# Fitting an antibody Fv to a DUF2188 domain

The target was a DUF2188 domain-containing protein from an unclassified Methylobacterium. Its site posed a mixed chemical problem: a strand and loop offered backbone groups and small side chains, while the adjoining helix displayed both acidic and basic residues. All structures here were computed, and each effect came from comparing modelled interfaces rather than from measurement.

Target sequence: MARERFTVNPNGDKGWTVKKGGAVIANTATQEDGIDRAVTAAKKVENGGGKAQVLIKNREGKVRDERTYGDDPNPPKG

Starting Fv: VH: EVQLQESGAELMKPGASVKISCKATGYIYEYDRIEWIKQRPGHSLEWIGEIDIQIGNAYYNEKVKGKVTFTADASSNTAYMQLSSLTSEDSAVYYCARKLGGRAYWGQGTTLTVSS VL: DIELTQSPATLSVTPGDSVSLSCRASQSISQVLHWYQQKSHESPRLLIKYADVLMSGIPSRFSGSGSGTDFTLSINSVETEDFGVYFCQQVSSYPLTFGGGTKLDIK

Backbone model:
């Protein structure tokens, strides 16, 4: 039962990179847009009957938030 | 409901300065990025830049270097855009906008007319 | 800066016609493109985000497609309320940029 992983990562001084399973699927100017892009993709997976998670990194590359879509083994923190 | 209310229309002379405000009301998040967009009559939308109301950090389009200064008052949830050394090229409608919860909210626009 | 080129500049149609509006980016922006509608004397309204995601409350006759550099906004059976100007916007990199717009006019 595979869960699609989306990450929102810093990219240079100001930009952000959205990855799906390690592959870049988008660059965004703001973190907010990167998060929205990743969440939009994760919801599309969920609507298709799949499972996904979104890991959100801060400027230093550390995961600060996780959101889960579909079957949720760990509830998302706020 | 989230609303962005801009200050009223301005009629200005060349060389003057003007300050346009954008007050956010309704549900407020802990940080609040406000964008500014210019639209001259018959022209497209032009992104001027953005400011974080809570922190005061601003990012400007290079095209407006030296023309525009953003400020904010976090206590009143208000962003400001000051335009200096006005010319007829500054005559436009100026919008403030913000993205919140995957949605876009726009002010009603402030019409600036610069004429001699 | 990423340039967005919209075509045609003006499109004159009769209500009931179906239309397609083009937006081309000067470099790949994946699907990080939004479509706005602006009616006379109004603020822009977000119709579609990320090339193909229809915003809540927007009629289903609107749809979007594309990835990379070529994007299309389609309106199936134009209604009188759809006349106005349509802009694409990229938010992939600073500075954020808009296309020049396509004016949808009544014939």
């Amino acid at each position: 039962m595979a869960r699609e992983r989306f990450t929102v990562n810093p990219n240079g001084d100001k930009g952000w990179t959205v990855k799906k399973g390690g592959a870049v699927i988008a660059n965004t100017a703001t973190q907010e847009d990167g998060i929205d892009r990743a969440v939009t993709a994760a919801k599309k997976v969920e609507n298709g009957g799949g499972k996904a998670q979104v890991l959100i990194k801060n400027r230093e590359g550390k995961v600060r938030d996780e959101r889960t879509y579909g079957d949720d083994p760990n509830p998302p923190k706020g | 409901e989230v609303q962005l209310q801009e200050s009223g229309a301005e009629l200005m002379k060349p060389g003057a300065s003007v300050k346009i405000s954008c007050k956010a009301t309704g549900y407020i998040y802990e940080y609040d990025r406000i964008e500014w967009i210019k639209q001259r009559p018959g022209h497209s939308l032009e992104w001027i830049g953005e400011i974080d109301i809570q922190i005061g950090n601003a990012y400007y389009n290079e095209k407006v270097k030296g023309k525009v200064t953003f400020t904010a008052d976090a206590s009143s949830n208000t962003a400001y855009m000051q335009l200096s050394s006005l010319t007829s090229e500054d005559s436009a409608v100026y919008y403030c906008a913000r993205k919140l919860g995957g949605r876009a909210y726009w002010g009603q626009g402030t019409t600036l007319t610069v004429s001699s | 800066d990423i340039e967005l080129t919209q075509s045609p500049a003006t499109l004159s149609v009769t209500p009931g016609d179906s239309v397609s509006l083009s937006c081309r980016a000067s470099q790949s922006i994946s699907q990080v493109l939004h479509w706005y509608q602006q009616k006379s004397h109004e603020s822009p309204r977000l119709l579609i985000k990320y090339a193909d995601v229809l915003m809540s409350g927007i009629p289903s006759r609107f749809s979007g497609s594309g990835s990379g550099t070529d994007f299309t906004l389609s309106i199936n059976s134009v209604e009188t309320e759809d006349f106005g100007v349509y802009f694409c916007q990229q938010v992939s990199s600073y500075p954020l940029t808009f296309g020049g717009g396509t004016k949808l006019d009544i014939k």

Numbering runs sequentially along each chain. Antibody residues carry VH or VL, and all others belong to the target.

## VL S to K at position 93

This substitution is best thought of as neutral for predicted binding. Serine and lysine alike only grazed target A29, suggesting that this CDR-L3 side chain contributed little. The parent sequence was kept.

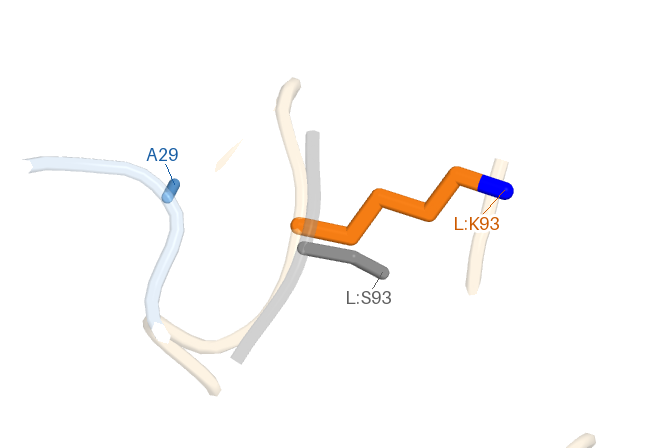
VL S to K at position 93 beside target A29, with the old side chain gray, the new one orange and the target blue. Throughout, dashed lines are the polar contacts of just the one model drawn; the text counts only contacts that most of the models share.

## VL Y to R at position 50 and D to H at position 52

Modelled with the target, this variant seemed a far weaker binder, with no reliable pose. In CDR-L2, VL Y50 had hydrogen-bonded to D36 and the backbone of D33 and R37, while packing against D36, R37 and T40. VL D52 had only brushed K44, making the lost tyrosine the likelier cause.

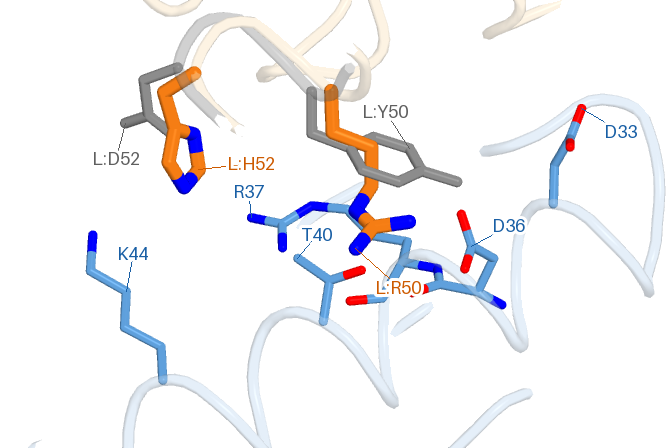
VL Y to R at 50 and D to H at 52, overlaid on the parent's pose near D33, D36, R37, T40 and K44.

## VL K to Y at position 49 and V to Y at position 91

The computed verdict was strongly detrimental, and the Fv could not be placed confidently. Framework residue VL K49 had formed a salt bridge with D36, which tyrosine cannot do. VL V91 had packed against D33 and shared a backbone hydrogen bond with A29, where a large ring may not have fitted.

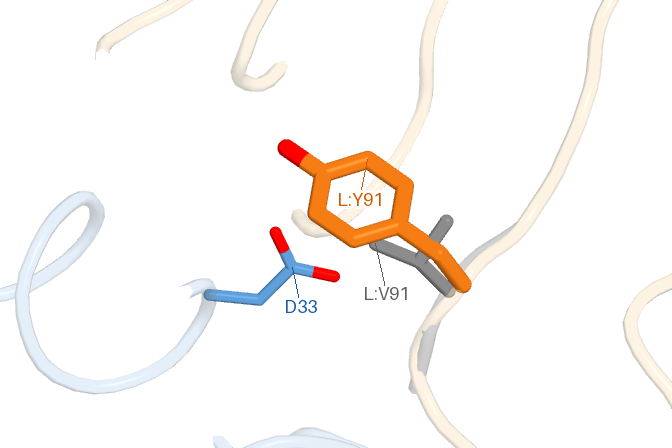
VL V to Y at 91, overlaid on the parent's pose near D33.

## VL D to F at position 52 and L to M at position 96

Predicted engagement of the target persisted essentially unchanged. VL F52 skimmed K44 just as aspartate had. VL M96 turned a glancing contact with A29 into packing, and VL V32 reached A26, but neither substitution was carried forward.

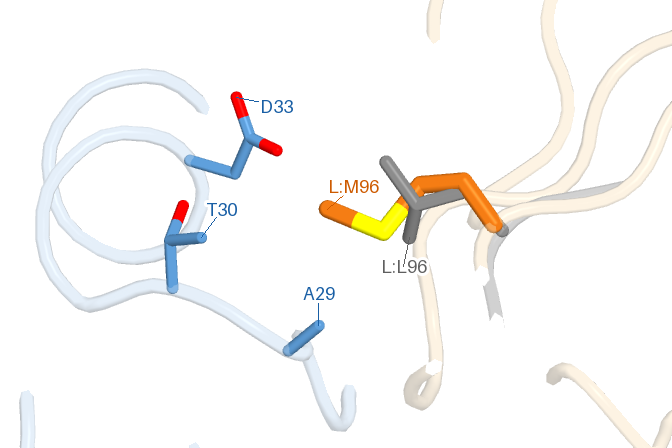
VL L to M at 96 with A29, T30 and D33.

## VL K to Y at position 49, Y to F at position 50 and S to V at position 92

Together these amounted to a large downgrade in predicted binding, leaving the pose uncertain. They removed the charge facing D36 and the hydroxyls of VL Y50 and VL S92, which had hydrogen-bonded to the backbone of N27 and A29. Any of these losses could have mattered.

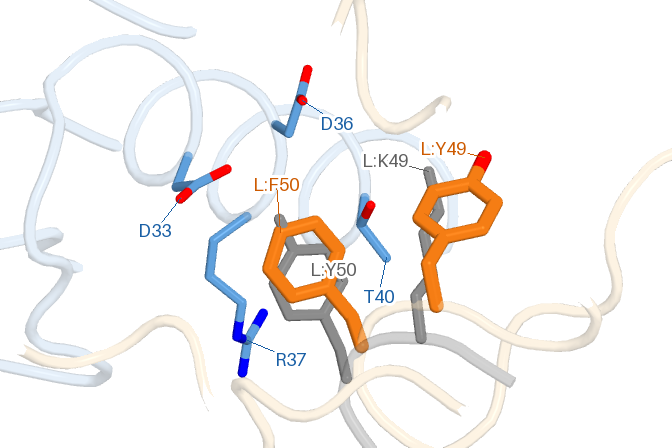
VL Y to F at 50 and K to Y at 49 with D33, D36, R37 and T40.

## VH L to V at position 100; VL S to F at position 92 and Y to N at position 94

This variant appeared a much weaker binder in the model, which found no dependable pose. VH L100 had made no steady contact, so suspicion fell on CDR-L3. There, a ring replaced the small hydrogen-bonding VL S92, and VL Y94 lost the ring that had rested on A29 and T30.

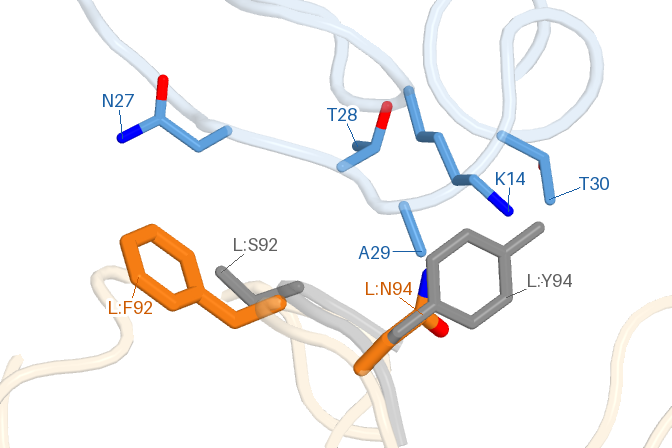
VL S to F at 92 and Y to N at 94, overlaid on the parent's pose near K14 and N27 through T30.

## VL S to H at position 30

The computed verdict was beneficial, and this variant became the parent sequence. In CDR-L1, serine had hardly reached I25 and A26, whereas histidine packed against V24, I25 and A26. VL V32 also gained packing on A26. The flat ring probably covered nonpolar strand surface that serine had left exposed.

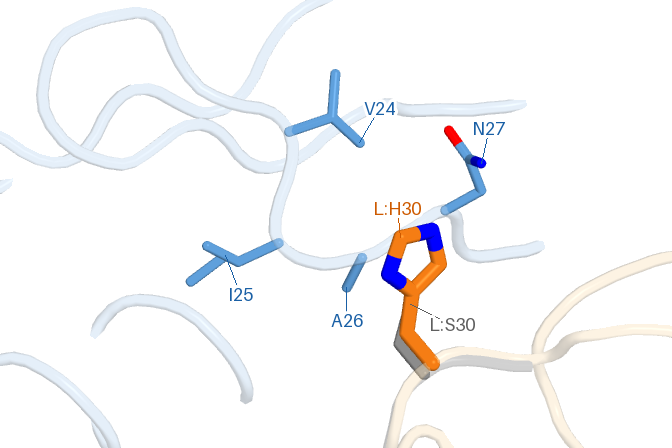
VL S to H at 30 with V24, I25, A26 and N27.

## VH R to K at position 33; VL Y to F at position 50 and Y to R at position 94

Predicted engagement waned sharply, and no trustworthy pose emerged. In the parent sequence, VH R33 had packed on T30 and formed salt bridges with E32 and D33, while VL Y94 lay against K14 and A29. Lysine may have bridged the acids less well, arginine may have repelled K14, and VL position 50 again lost its hydroxyl.

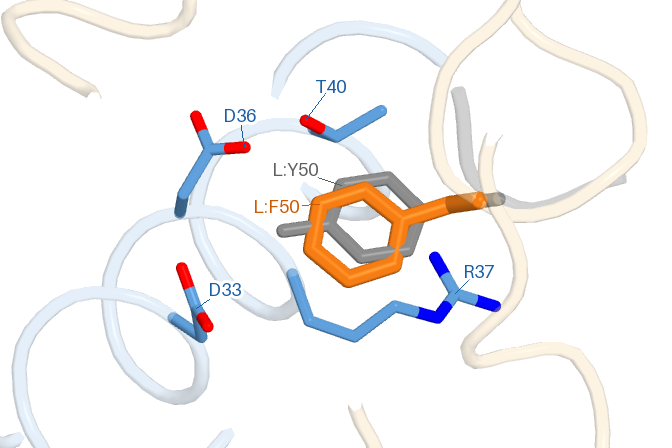
VL Y to F at 50, overlaid on the parent's pose near D33, D36, R37 and T40.

## VH Y to F at position 59; VL Q to E at position 31 and S to K at position 92

This set was a large downgrade for predicted binding. VL E31 gained a salt bridge with R37, and VL D52 one with K44. However, VH position 59 stopped packing on K14, and VL K92 merely packed on N27, losing serine's hydrogen bond there while keeping the backbone bond to A29. These losses may have outweighed the new charge pairs.

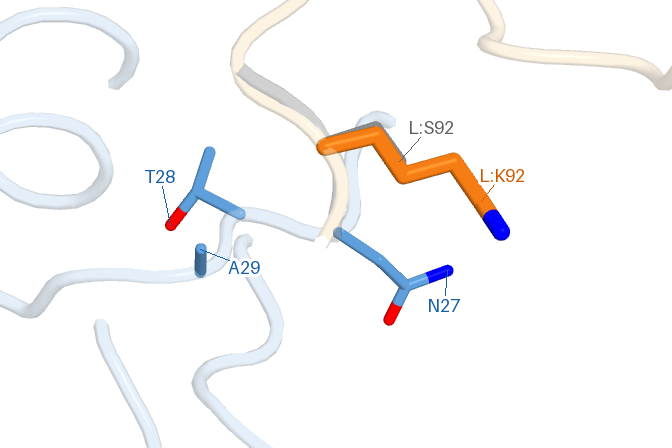
VL S to K at 92 with N27, T28 and A29.

## VH E to P at position 30 and D to V at position 52; VL V to T at position 53

In the model, this variant seemed to bind far more weakly and lacked a credible pose. Neither VH residue had steadily touched the target, and VL V53 had packed on T40, so the contacts explained little. Proline might have distorted CDR-H1.

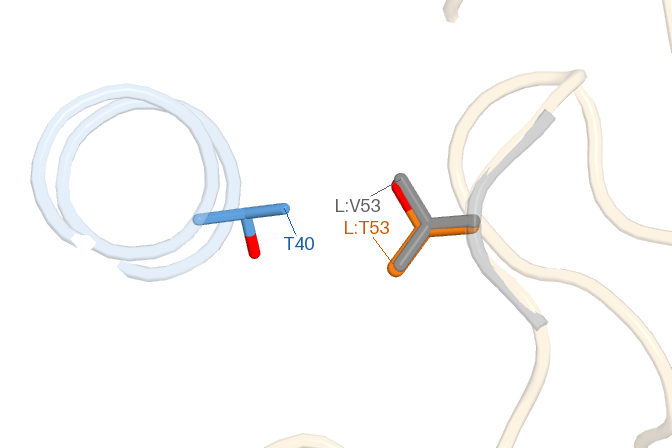
VL V to T at 53, overlaid on the parent's pose near T40.

## VH Y to H at position 31; VL K to N at position 49 and S to F at position 93

The computed verdict was detrimental. VH H31 still packed on E32, VL F93 gained packing on N27, VH G102 hydrogen-bonded to D36 through its backbone, and VL D52 paired with K44. Yet the short, neutral VL N49 lost lysine's salt bridge to D36 and hydrogen bond to T40, the most plausible cost.

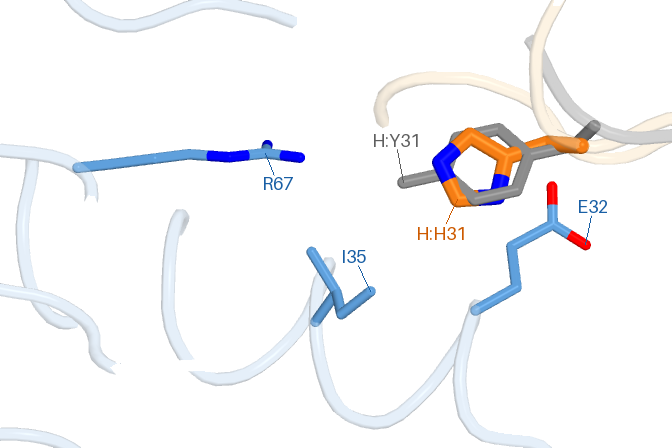
VH Y to H at 31 with E32, I35 and R67.

## VL Q to D at position 31 and V to T at position 53

Predicted engagement intensified, and both substitutions entered the parent sequence. VL D31 formed a salt bridge with R37, which glutamine had scarcely touched. VL T53 kept valine's packing on T40 and added packing and a hydrogen bond with K44, although VL K49 lost its bond to T40. Both new side chains seemed suited to the helix's basic residues, but their contributions were not separated.

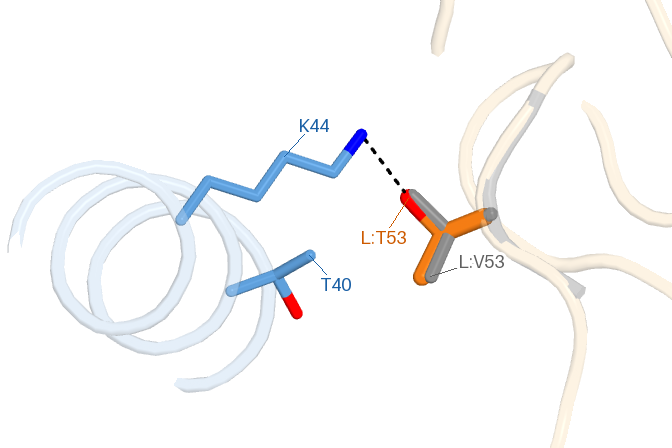
VL V to T at 53 with T40 and K44.

## VL Y to G at position 50

This substitution was a severe downgrade for predicted binding. Glycine retained none of tyrosine's contacts with the helix. VH R33 also lost T30 and E32, and VL V32 lost A26, despite new packing by VL D31 and VL K49. Such distant effects suggested that tyrosine helped seat the whole Fv.

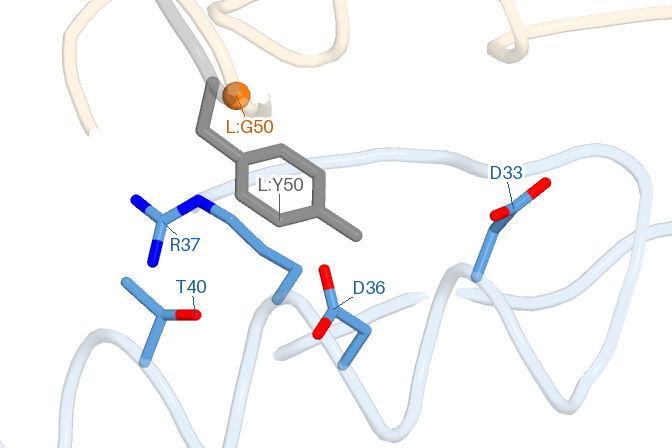
VL Y to G at 50 with D33, D36, R37 and T40.

## VH Y to N at position 31 and D to V at position 52; VL V to T at position 91

Modelled in complex, this variant seemed a stronger binder, and it became the parent sequence. VL T91 kept the backbone bond to A29 and hydrogen-bonded to D33, where valine had only packed. VH N31 gave up packing on E32, VH V52 made no steady contact, and VH Y59 regained K14. A hydroxyl facing a carboxylate offered a plausible explanation, though it was not tested alone.

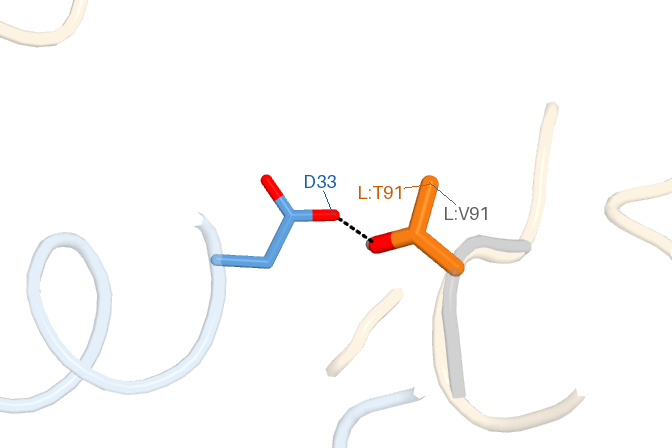
VL V to T at 91 with D33.

## VL D to L at position 31, Y to A at position 50 and L to I at position 96

The computed verdict was heavily detrimental, with no settled pose. Leucine could not replace the salt bridge from VL D31 to R37, and alanine lacked the ring and hydroxyl of VL Y50. VL L96 had only grazed A29 and probably mattered less.

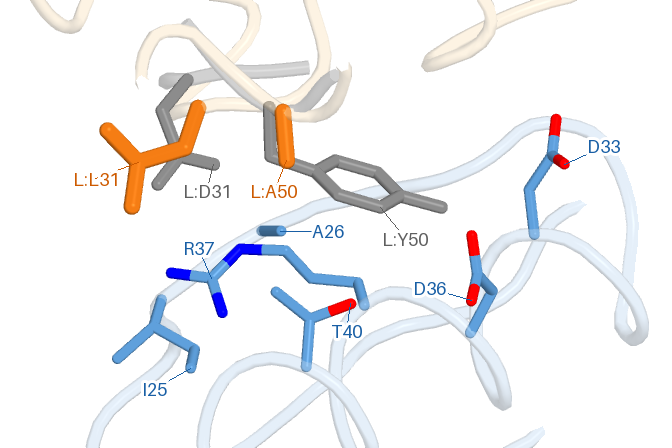
VL Y to A at 50 and D to L at 31, overlaid on the parent's pose near I25, A26, D33, D36, R37 and T40.

## VH G to R at position 102; VL V to T at position 32

Predicted engagement fell steeply. In CDR-H3, VH G102 had brushed D36, but arginine found no steady partner. VL V32 had packed on A26 and T28, which the more polar threonine only skimmed. VL T91 lost its bond to D33, while VL K49 regained T40. Added bulk or looser strand packing could have been responsible.

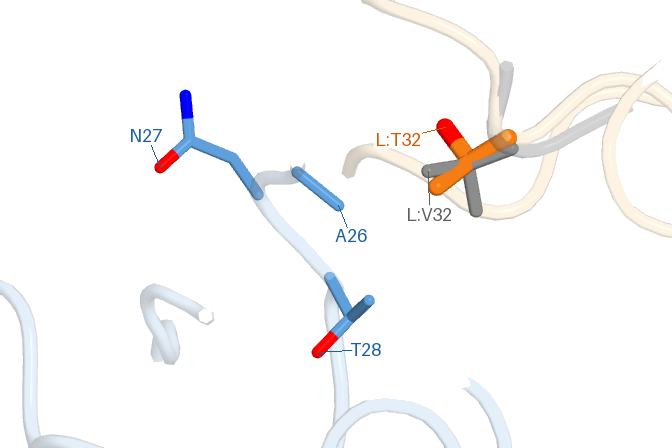
VL V to T at 32 with A26, N27 and T28.

## The resulting Fv and the target's preferences

The best design carried VH N31 and V52 with VL H30, D31, T53 and T91. It was predicted to bind far better than the starting Fv, through a confidently modelled interface.

Final Fv: VH: EVQLQESGAELMKPGASVKISCKATGYIYENDRIEWIKQRPGHSLEWIGEIVIQIGNAYYNEKVKGKVTFTADASSNTAYMQLSSLTSEDSAVYYCARKLGGRAYWGQGTTLTVSS VL: DIELTQSPATLSVTPGDSVSLSCRASQSIHDVLHWYQQKSHESPRLLIKYADTLMSGIPSRFSGSGSGTDFTLSINSVETEDFGVYFCQQTSSYPLTFGGGTKLDIK

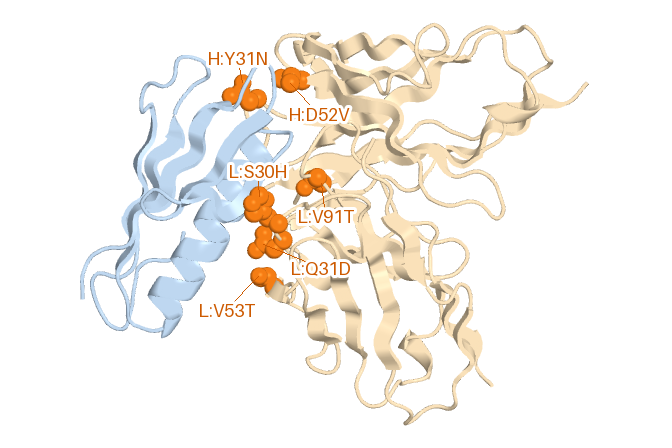
The final complex, with the target pale blue, the Fv pale orange and the substituted side chains as orange spheres.

Along the helix, the predictions favored tyrosine at VL 50, surrounded by complementary charges: VH R33 for E32, VH K99 for D33, VL K49 for D36, VL D31 for R37 and VL D52 for K44. Threonines at VL 91 and 53 supplied hydrogen bonds to D33 and K44. Along the strand and loops, the models favored packing by VL H30, VL V32, VL Y94 and VH Y59, with a small serine at VL 92 bonding to the target's backbone.

The predictions argued most clearly against removing VL Y50. Neutralizing VL K49, enlarging VL S92 and placing a large ring at VL 91 also looked unfavorable, although those substitutions were only tried alongside others. Extra contacts did not reliably help when established ones were lost.